Designing a minibinder against a Tumebacillus TetR-type protein

The target is a Tumebacillus protein with a TetR-type helix-turn-helix domain. Its site spans several helices and a loop, with hydrophobic side chains bordered by charged ones.

Target sequence: MLVEAKLDARIKRSRKLLRDALVSLIQEKGYDRLTVRDITERATVNRSTFYQHYRDKEDLLRQLVKEVLDELRSCFGETEPLPKDGDPAPAFVRMFEHFAQNGDFYRVMLSERGFPRFQFYLENVMRVAMQKRKDLLPPQGEWAVPFDFFLHYISSAHTGMVAWWLQGDMAYSPKYMATQLTRLIRSTAQALR

The starting binder has 63 residues: MTREEKLEKLKRRIREYAKKHDNISKSQLEFMLIMGEIMFEWYGGDDEDDDEFVDSYLKLFFN

Predicted starting complex, target first:
């Protein structure tokens, strides 16, 4: 058990070093030209350590993207009590904390060195998450606007706010962003009644 | 079709699309395959038509 905990910590450290190296290298020279050697030199790990975790750089990229986006999805995974007036929804706080913790990844993926239409993927992830977390939205029963219209509007606006915030070096705290987002959702839903 | 067969069909369709389009780089294809697998894992459920899911996914790239 103690030996397993030390191995787990070393595995997490090596994986983090390799992931951070990949992100920084994509930003500097783009993905296509990267080699495993480039990644291992940047990460300060040897090539055998790389191959203990990943088959090739494509496998590293795949696992990185999957882990980051699975974490984003998990921000909305639990139904929670409604926050008190003035408090942000906890799911939105977790979401902005996630974006802050992975800021370099998201900036690179949204940039010209990243992948085209990455913002559309974020919009889709956000839309589905909000659809499953209807408790984050005011009740639908008396709205003048169809739920699908509202959902698309909010998910696009959220994604745009995230992109804007990331490009502005995250000048506002995650909690502040979540608070403003929660206020905007509530105000918009009230106006539609 | 099995869930694995559906995923392989999606990947095949993505690769075929990339071959037909001169402006899709190797890195873009790799990203499309990665995101396709992730989106399939999340939304490619048992209730959805195989072709409908694949067509919807490809529209994300090309609208």
């Amino acid at each position: 058990m103690l030996v397993e905990a030390k191995l787990d910590a070393r595995i997490k450290r090596s994986r983090k070093l390799l992931r951070d190296a990949l992100v920084s290298l994509i930003q500097e020279k783009g993905y296509d030209r990267l080699t495993v050697r480039d990644i291992t030199e940047r990460a300060t790990v040897n090539r055998s350590t790389f191959y203990q975790h990943y088959r090739d750089k494509e496998d590293l990229l795949r696992q990185l993207v999957k882990e980051v986006l699975d974490e984003l999805r998990s921000c909305f995974g639990e139904t929670e009590p409604l926050p008190k007036d003035g408090d942000p929804a906890p799911a939105f706080v977790r979401m902005f904390e996630h974006f802050a913790q992975n800021g370099d990844f998201y900036r690179v993926m949204l940039s010209e060195r990243g992948f085209p239409r990455f913002q559309f993927y974020l919009e889709n992830v956000m839309r589905v998450a909000m659809q499953k977390r209807k408790d984050l939205l005011p009740p639908q029963g008396e709205w003048a606007v169809p739920f699908d219209f509202f959902l698309h509007y909010i998910s696009s606006a959220h994604t745009g706010m995230v992109a804007w915030w990331l490009q502005g070096d995250m000048a506002y705290s995650p909690k502040y962003m979540a608070t403003q987002l929660t206020r905007l959702i509530r105000s918009t839903a009230q106006a539609l009644r | 079709m099995t869930r694995e067969e559906k995923l392989e069909k999606l990947k095949r369709r993505i690769r075929e699309y990339a071959k037909k389009h001169d402006n899709i780089s190797k890195s873009q294809l790799e990203f499309m395959l990665i995101m396709g697998e992730i989106m399939f894992e999340w939304y490619g459920g048992d209730d959805e038509d195989d072709d409908e899911f694949v067509d919807s996914y490809l529209k994300l790239f090309f609208n």

The binder's second helix lies against target Val65, Leu69, Phe115 and Tyr121, and its third helix also reaches Tyr121. All structures and binding effects here are inferred by computation, not observed. Each variant is built from the working design, the best so far, and substitutions always refer to the binder.

The first variant is F31M+M35E+Y57W+F62H. Binder Phe31, Met35 and Tyr57 all meet target Tyr121, while Phe62 grazes target Arg117. The variant is predicted to bind far less strongly than the starting design. No reliable pose emerges. Putting a carboxylate where Met35 meets target Leu69 may be costly, but the substitutions cannot be separated.

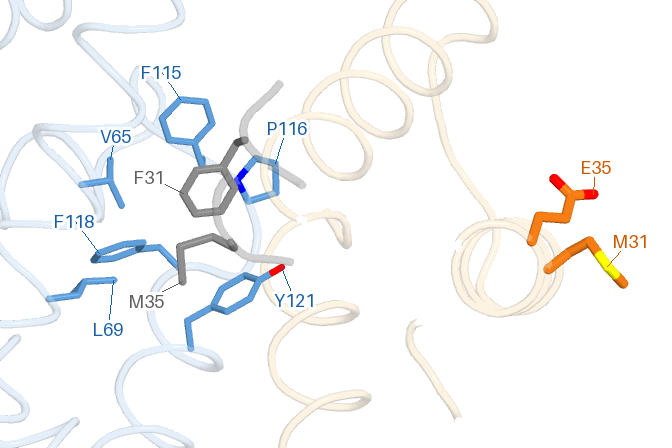
F31M+M35E laid onto the earlier pose, with old side chains gray, new ones orange, and target residues, including Leu69, Phe115 and Tyr121, blue. Here and below, any dashes link polar atoms that lie close in one sampled model; the description keeps to bonds found in a majority of the models.

In E37R+M39L+L60I+F62N, binder Met39 starts against target Tyr121 and Asn124, and the other replaced residues only brush the target. So edited, the binder is expected to bind about as strongly. Leu39 keeps target Tyr121, and Ile60 adds packing and a backbone hydrogen bond with target Arg117, apparently without net benefit. The working design stays.

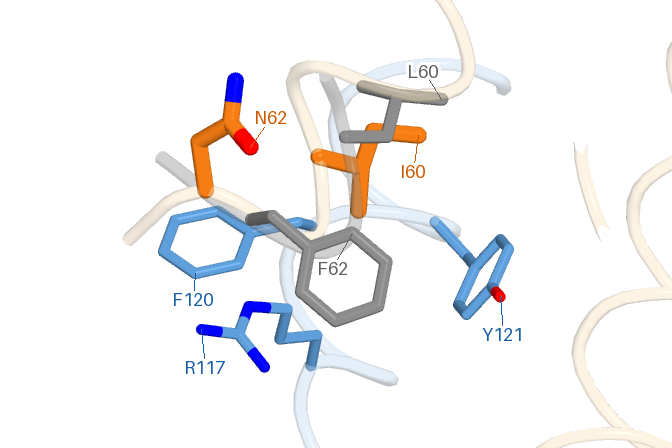
L60I+F62N beside target Arg117, Phe120 and Tyr121.

Y57S removes a ring that packs against and hydrogen-bonds to target Tyr121. The modelled grip neither tightens nor loosens appreciably. Binder Ser57 makes no lasting contact, suggesting that the tyrosine's interactions are dispensable here. The substitution is not kept.

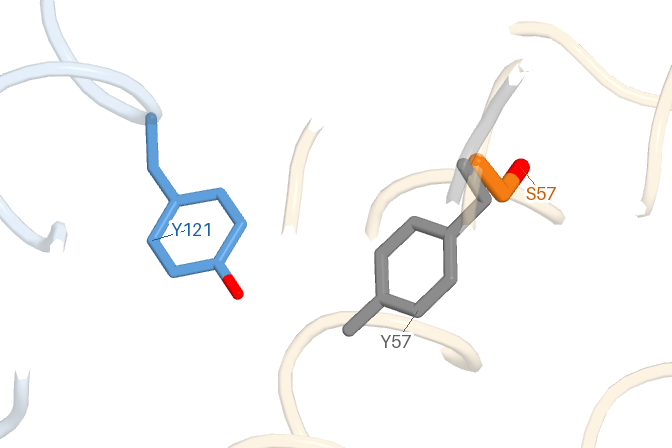
Y57S beside target Tyr121.

Next is S25E+E37L+I38L+Y43G. Binder Ile38 rests on target Val65 and Lys66, Tyr43 rests on target Val128, and the other two make glancing contacts. Engagement will likely be impaired. Although Leu38 adds target Leu69, Gly43 gives up the ring's packing and Glu25 approaches target Asp32. Lost packing and charge repulsion are both plausible causes.

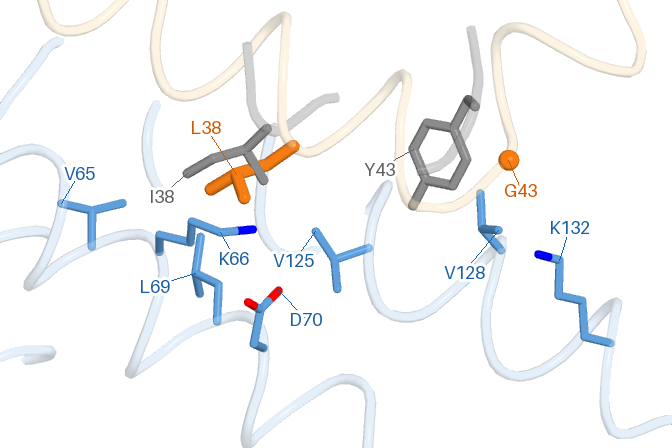
I38L+Y43G near target Val65, Lys66, Leu69 and Val128.

E30F+M35R+E41L+N63Q replaces binder Glu30 beside target Glu58, Met35 on target Leu69 and Tyr121, Glu41 paired with target Lys66, and the terminal Asn63. Relative to the working design, it probably binds far worse. No dependable pose is found, perhaps because a charge again enters the hydrophobic surroundings of position 35.

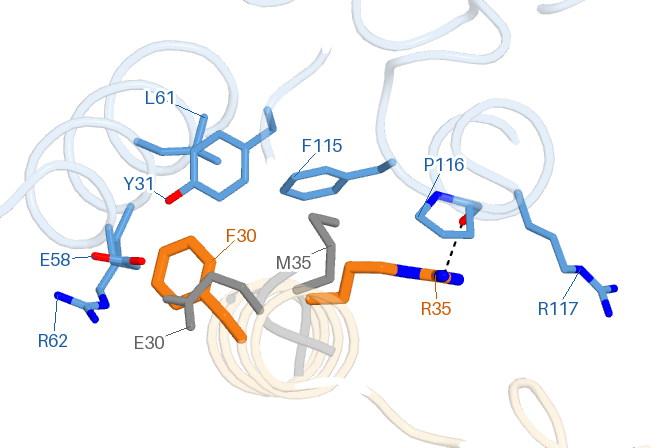
M35R+E30F with target Tyr31, Glu58 and Phe115.

S27K changes a serine that touches target Tyr31 and hydrogen-bonds to target Asp32. This variant is predicted to bind more strongly and becomes the working design. Binder Lys27 lies against target Asp32 and Phe115 and hydrogen-bonds to the backbone of target Gly114. Its length probably lets it reach the loop, and its charge may suit the nearby acid.

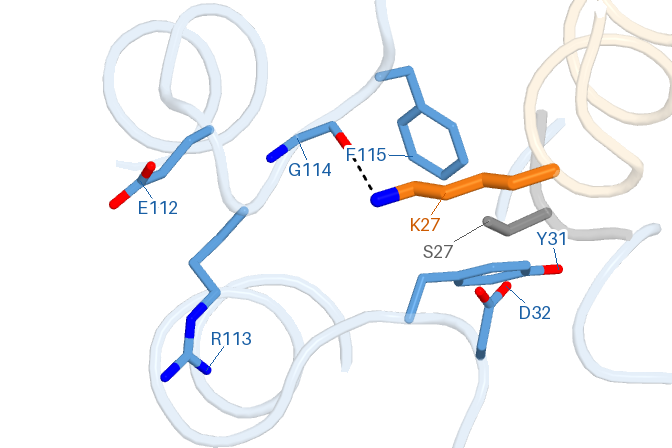
S27K near target Tyr31, Asp32, Gly114 and Phe115.

M35F+E37Y+F61Y alters binder Met35 on target Leu69 and Tyr121, Glu37 near target Arg62, and Phe61 on target Arg117 and Tyr121. The edited binder is expected to bind much less strongly. Yet Phe35 adds target Val65 and Phe118, and Tyr37 gains packing, while Tyr61 leaves target Tyr121. These contacts do not readily explain so large a loss.

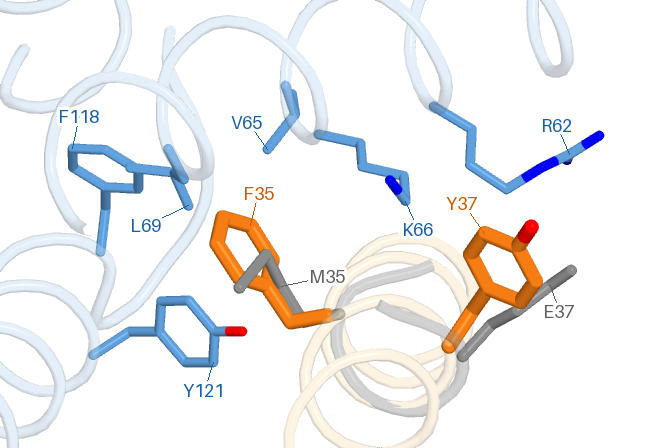
M35F+E37Y with target Arg62, Val65, Phe118 and Tyr121.

In E30K+E37H+W42M, binder Glu30 starts by target Tyr31 and the like-charged Glu58, and Glu37 skims target Arg62. Trp42 covers target Leu69, Arg73 and Val125 and hydrogen-bonds to Asp70. The computed grip tightens, and all three are carried forward. Lys30 forms a salt bridge with target Asp32, His37 settles on target Arg62, and Met42 retains the packing, though binder Lys27 loses its contacts. Exchanging repulsion for attraction at position 30 may contribute.

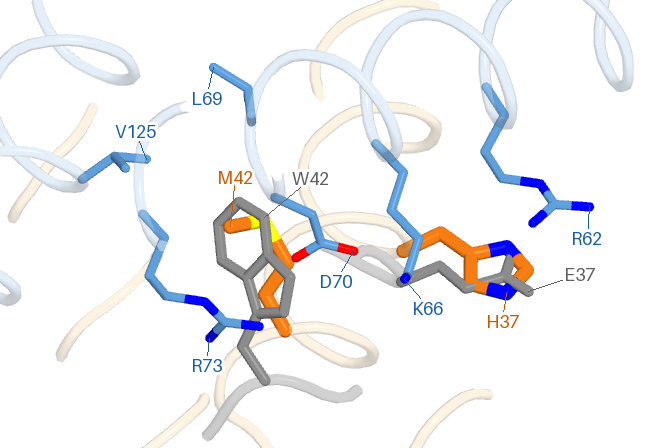
W42M+E37H with target Arg62, Leu69, Arg73 and Val125.

L10I+Q28E+M39F+L60E follows. Binder Leu10 has no steady contact, Gln28 touches target Pro116, Met39 now only grazes the site, and Leu60 meets target Asn124. Engagement will likely be enhanced, making this the working design. Glu28 and Glu60 form salt bridges with target Arg117 and Arg127, respectively, while Phe39 packs against target Tyr121 and Val125. Charge pairing and fuller packing could both help.

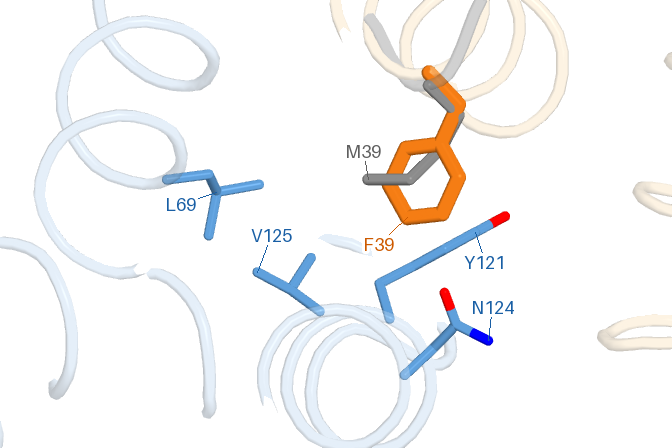
M39F near target Leu69, Tyr121, Asn124 and Val125.

I38F enlarges a residue seated on target Arg62, Val65 and Lys66. Compared with the working design, it probably binds far worse. Binder Phe38 contacts target Lys66, Leu69 and Val125 instead, and binder Glu41 loses a salt bridge to target Arg62. The ring seems too bulky for the isoleucine's seat.

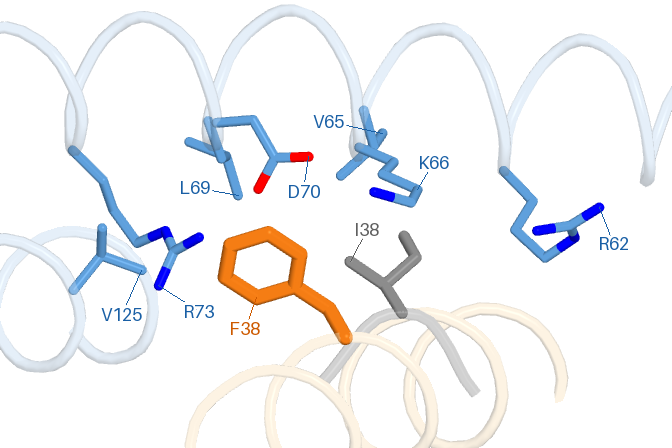
I38F among target Arg62, Val65, Lys66, Leu69 and Val125.

M35F+E41Y+M42F replaces binder Met35, now on target Phe115 and Tyr121, Glu41 paired with target Arg62, and Met42 on the patch around target Leu69. Predicted binding is far weaker than the working design's. All three rings find contacts, but the pose shifts, Phe35 leaves target Tyr121, and the salt bridge disappears. Added bulk may displace the helix.

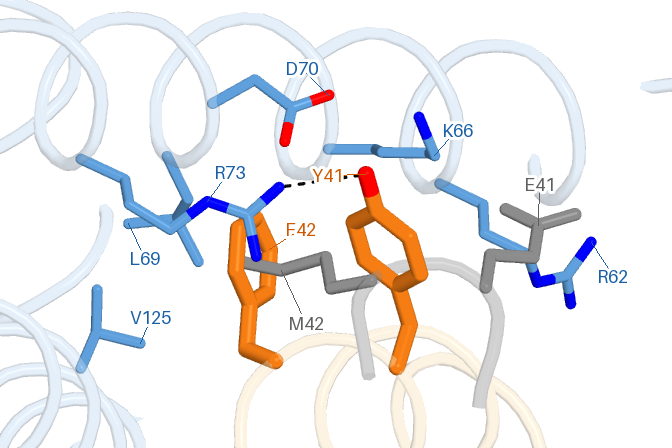
M42F+E41Y with target Arg62, Lys66, Leu69 and Arg73.

M35Y+I38E+E41Y+M42Y changes those same residues plus binder Ile38, which rests on target Val65 and its neighbours. With these substitutions, the binder is expected to bind much less strongly. There is no trustworthy pose to inspect, though crowding and a charge against valine are reasonable suspects.

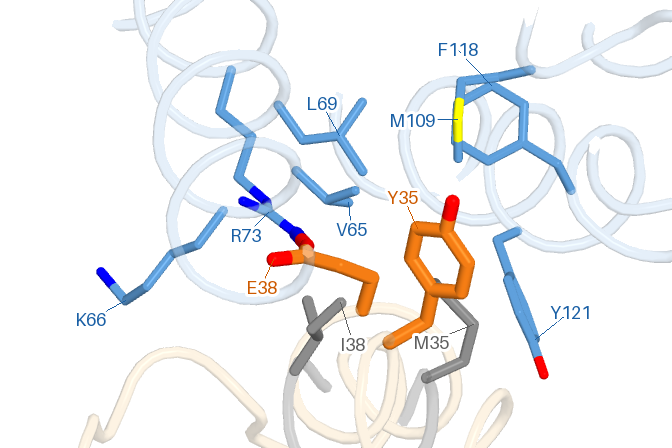
M35Y+I38E with target Val65, Lys66, Leu69 and Tyr121.

In M32L+D50P+V54A+F62M, binder Met32 initially brushes target Tyr121, Phe62 lies on target Arg117, and the others lack stable contacts. The modelled grip tightens, and this becomes the working design. Met62 loses its contact and none is gained, so the interface does not explain the improvement. An effect on the binder's own fold is possible.

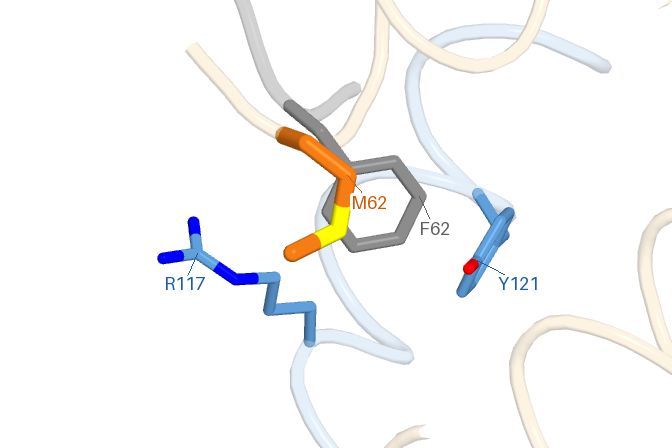
F62M near target Arg117 and Tyr121.

I14L+M42W+S56K+Y57F alters two noncontacting binder residues, along with Met42 on target Leu69, Arg73 and Val125, and Tyr57 on target Tyr121. Engagement will likely be preserved. Trp42 hydrogen-bonds to target Asp70, and Phe57 loses the tyrosine's hydrogen bond. Both keep their packing partners, which may explain the tie. The working design is unchanged.

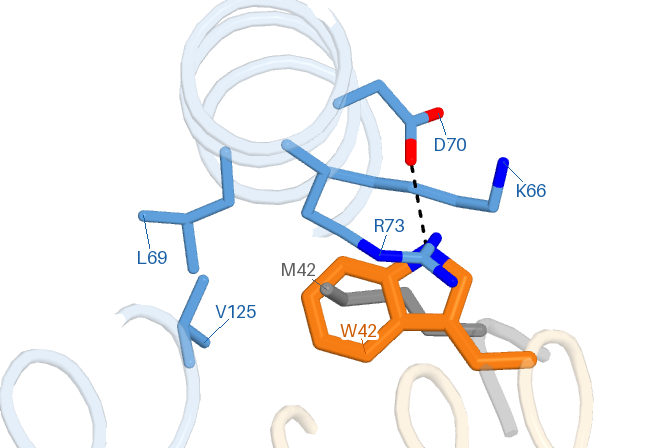
M42W with target Leu69, Asp70, Arg73 and Val125.

In R12E+H37Q+E41D+E48Q, the contacting residues replaced are binder His37 and Glu41, both on target Arg62. Relative to the working design, it probably binds about the same and is not kept. Gln37 maintains its contact, while Asp41 touches target Lys66 but loses the salt bridge, suggesting that this bridge is not essential.

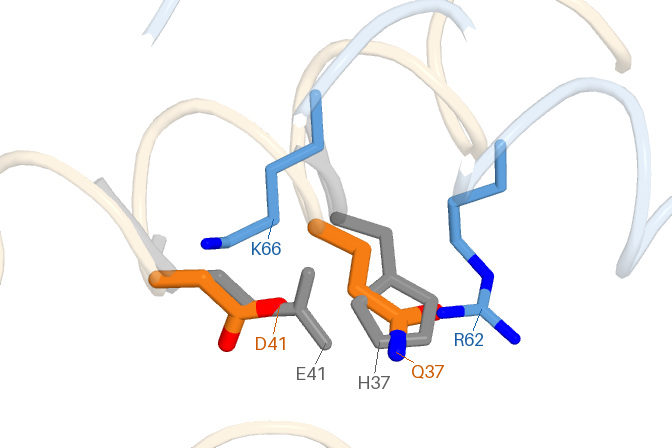
E41D+H37Q beside target Arg62 and Lys66.

The best design combines S27K, E30K+E37H+W42M, L10I+Q28E+M39F+L60E and M32L+D50P+V54A+F62M. It has a confidently modelled interface and is predicted to bind far better than the start.

Final sequence: MTREEKLEKIKRRIREYAKKHDNISKKELKFLLIMGHIFFEMYGGDDEDPDEFADSYLKEFMN

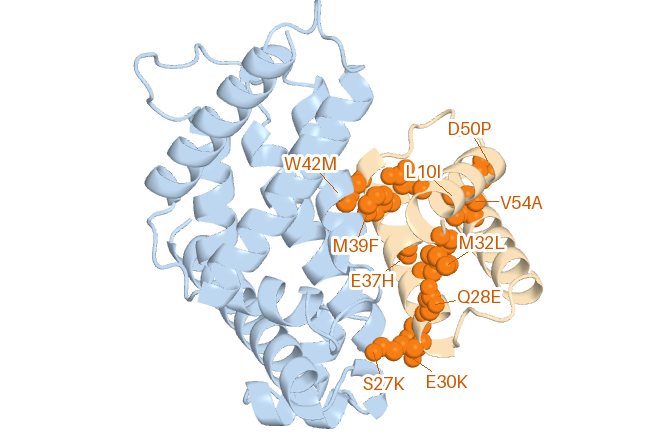
The final complex, with the target pale blue, the binder pale orange, and side chains that differ from the start as orange spheres.

The predictions favor a hydrophobic binder face of Phe31, Ile34, Met35, Ile38, Phe39 and Met42 over the region around target Val65, Leu69, Phe115, Tyr121 and Val125, flanked by binder Tyr43 and Phe61. At the rim they favor complementary charges: binder Glu28, Lys30 and Glu60 opposite target Arg117, Asp32 and Arg127, although none was tested alone. Lysine at binder position 27 helps by itself, but its contacts do not persist. Position 42 appears to accept methionine or tryptophan, and position 57 is tolerant.

The predictions most clearly disfavor phenylalanine at binder position 38. They also argue for keeping a flexible, neutral methionine at position 35, since every variant with a charge or ring there fares far worse, though always alongside other substitutions.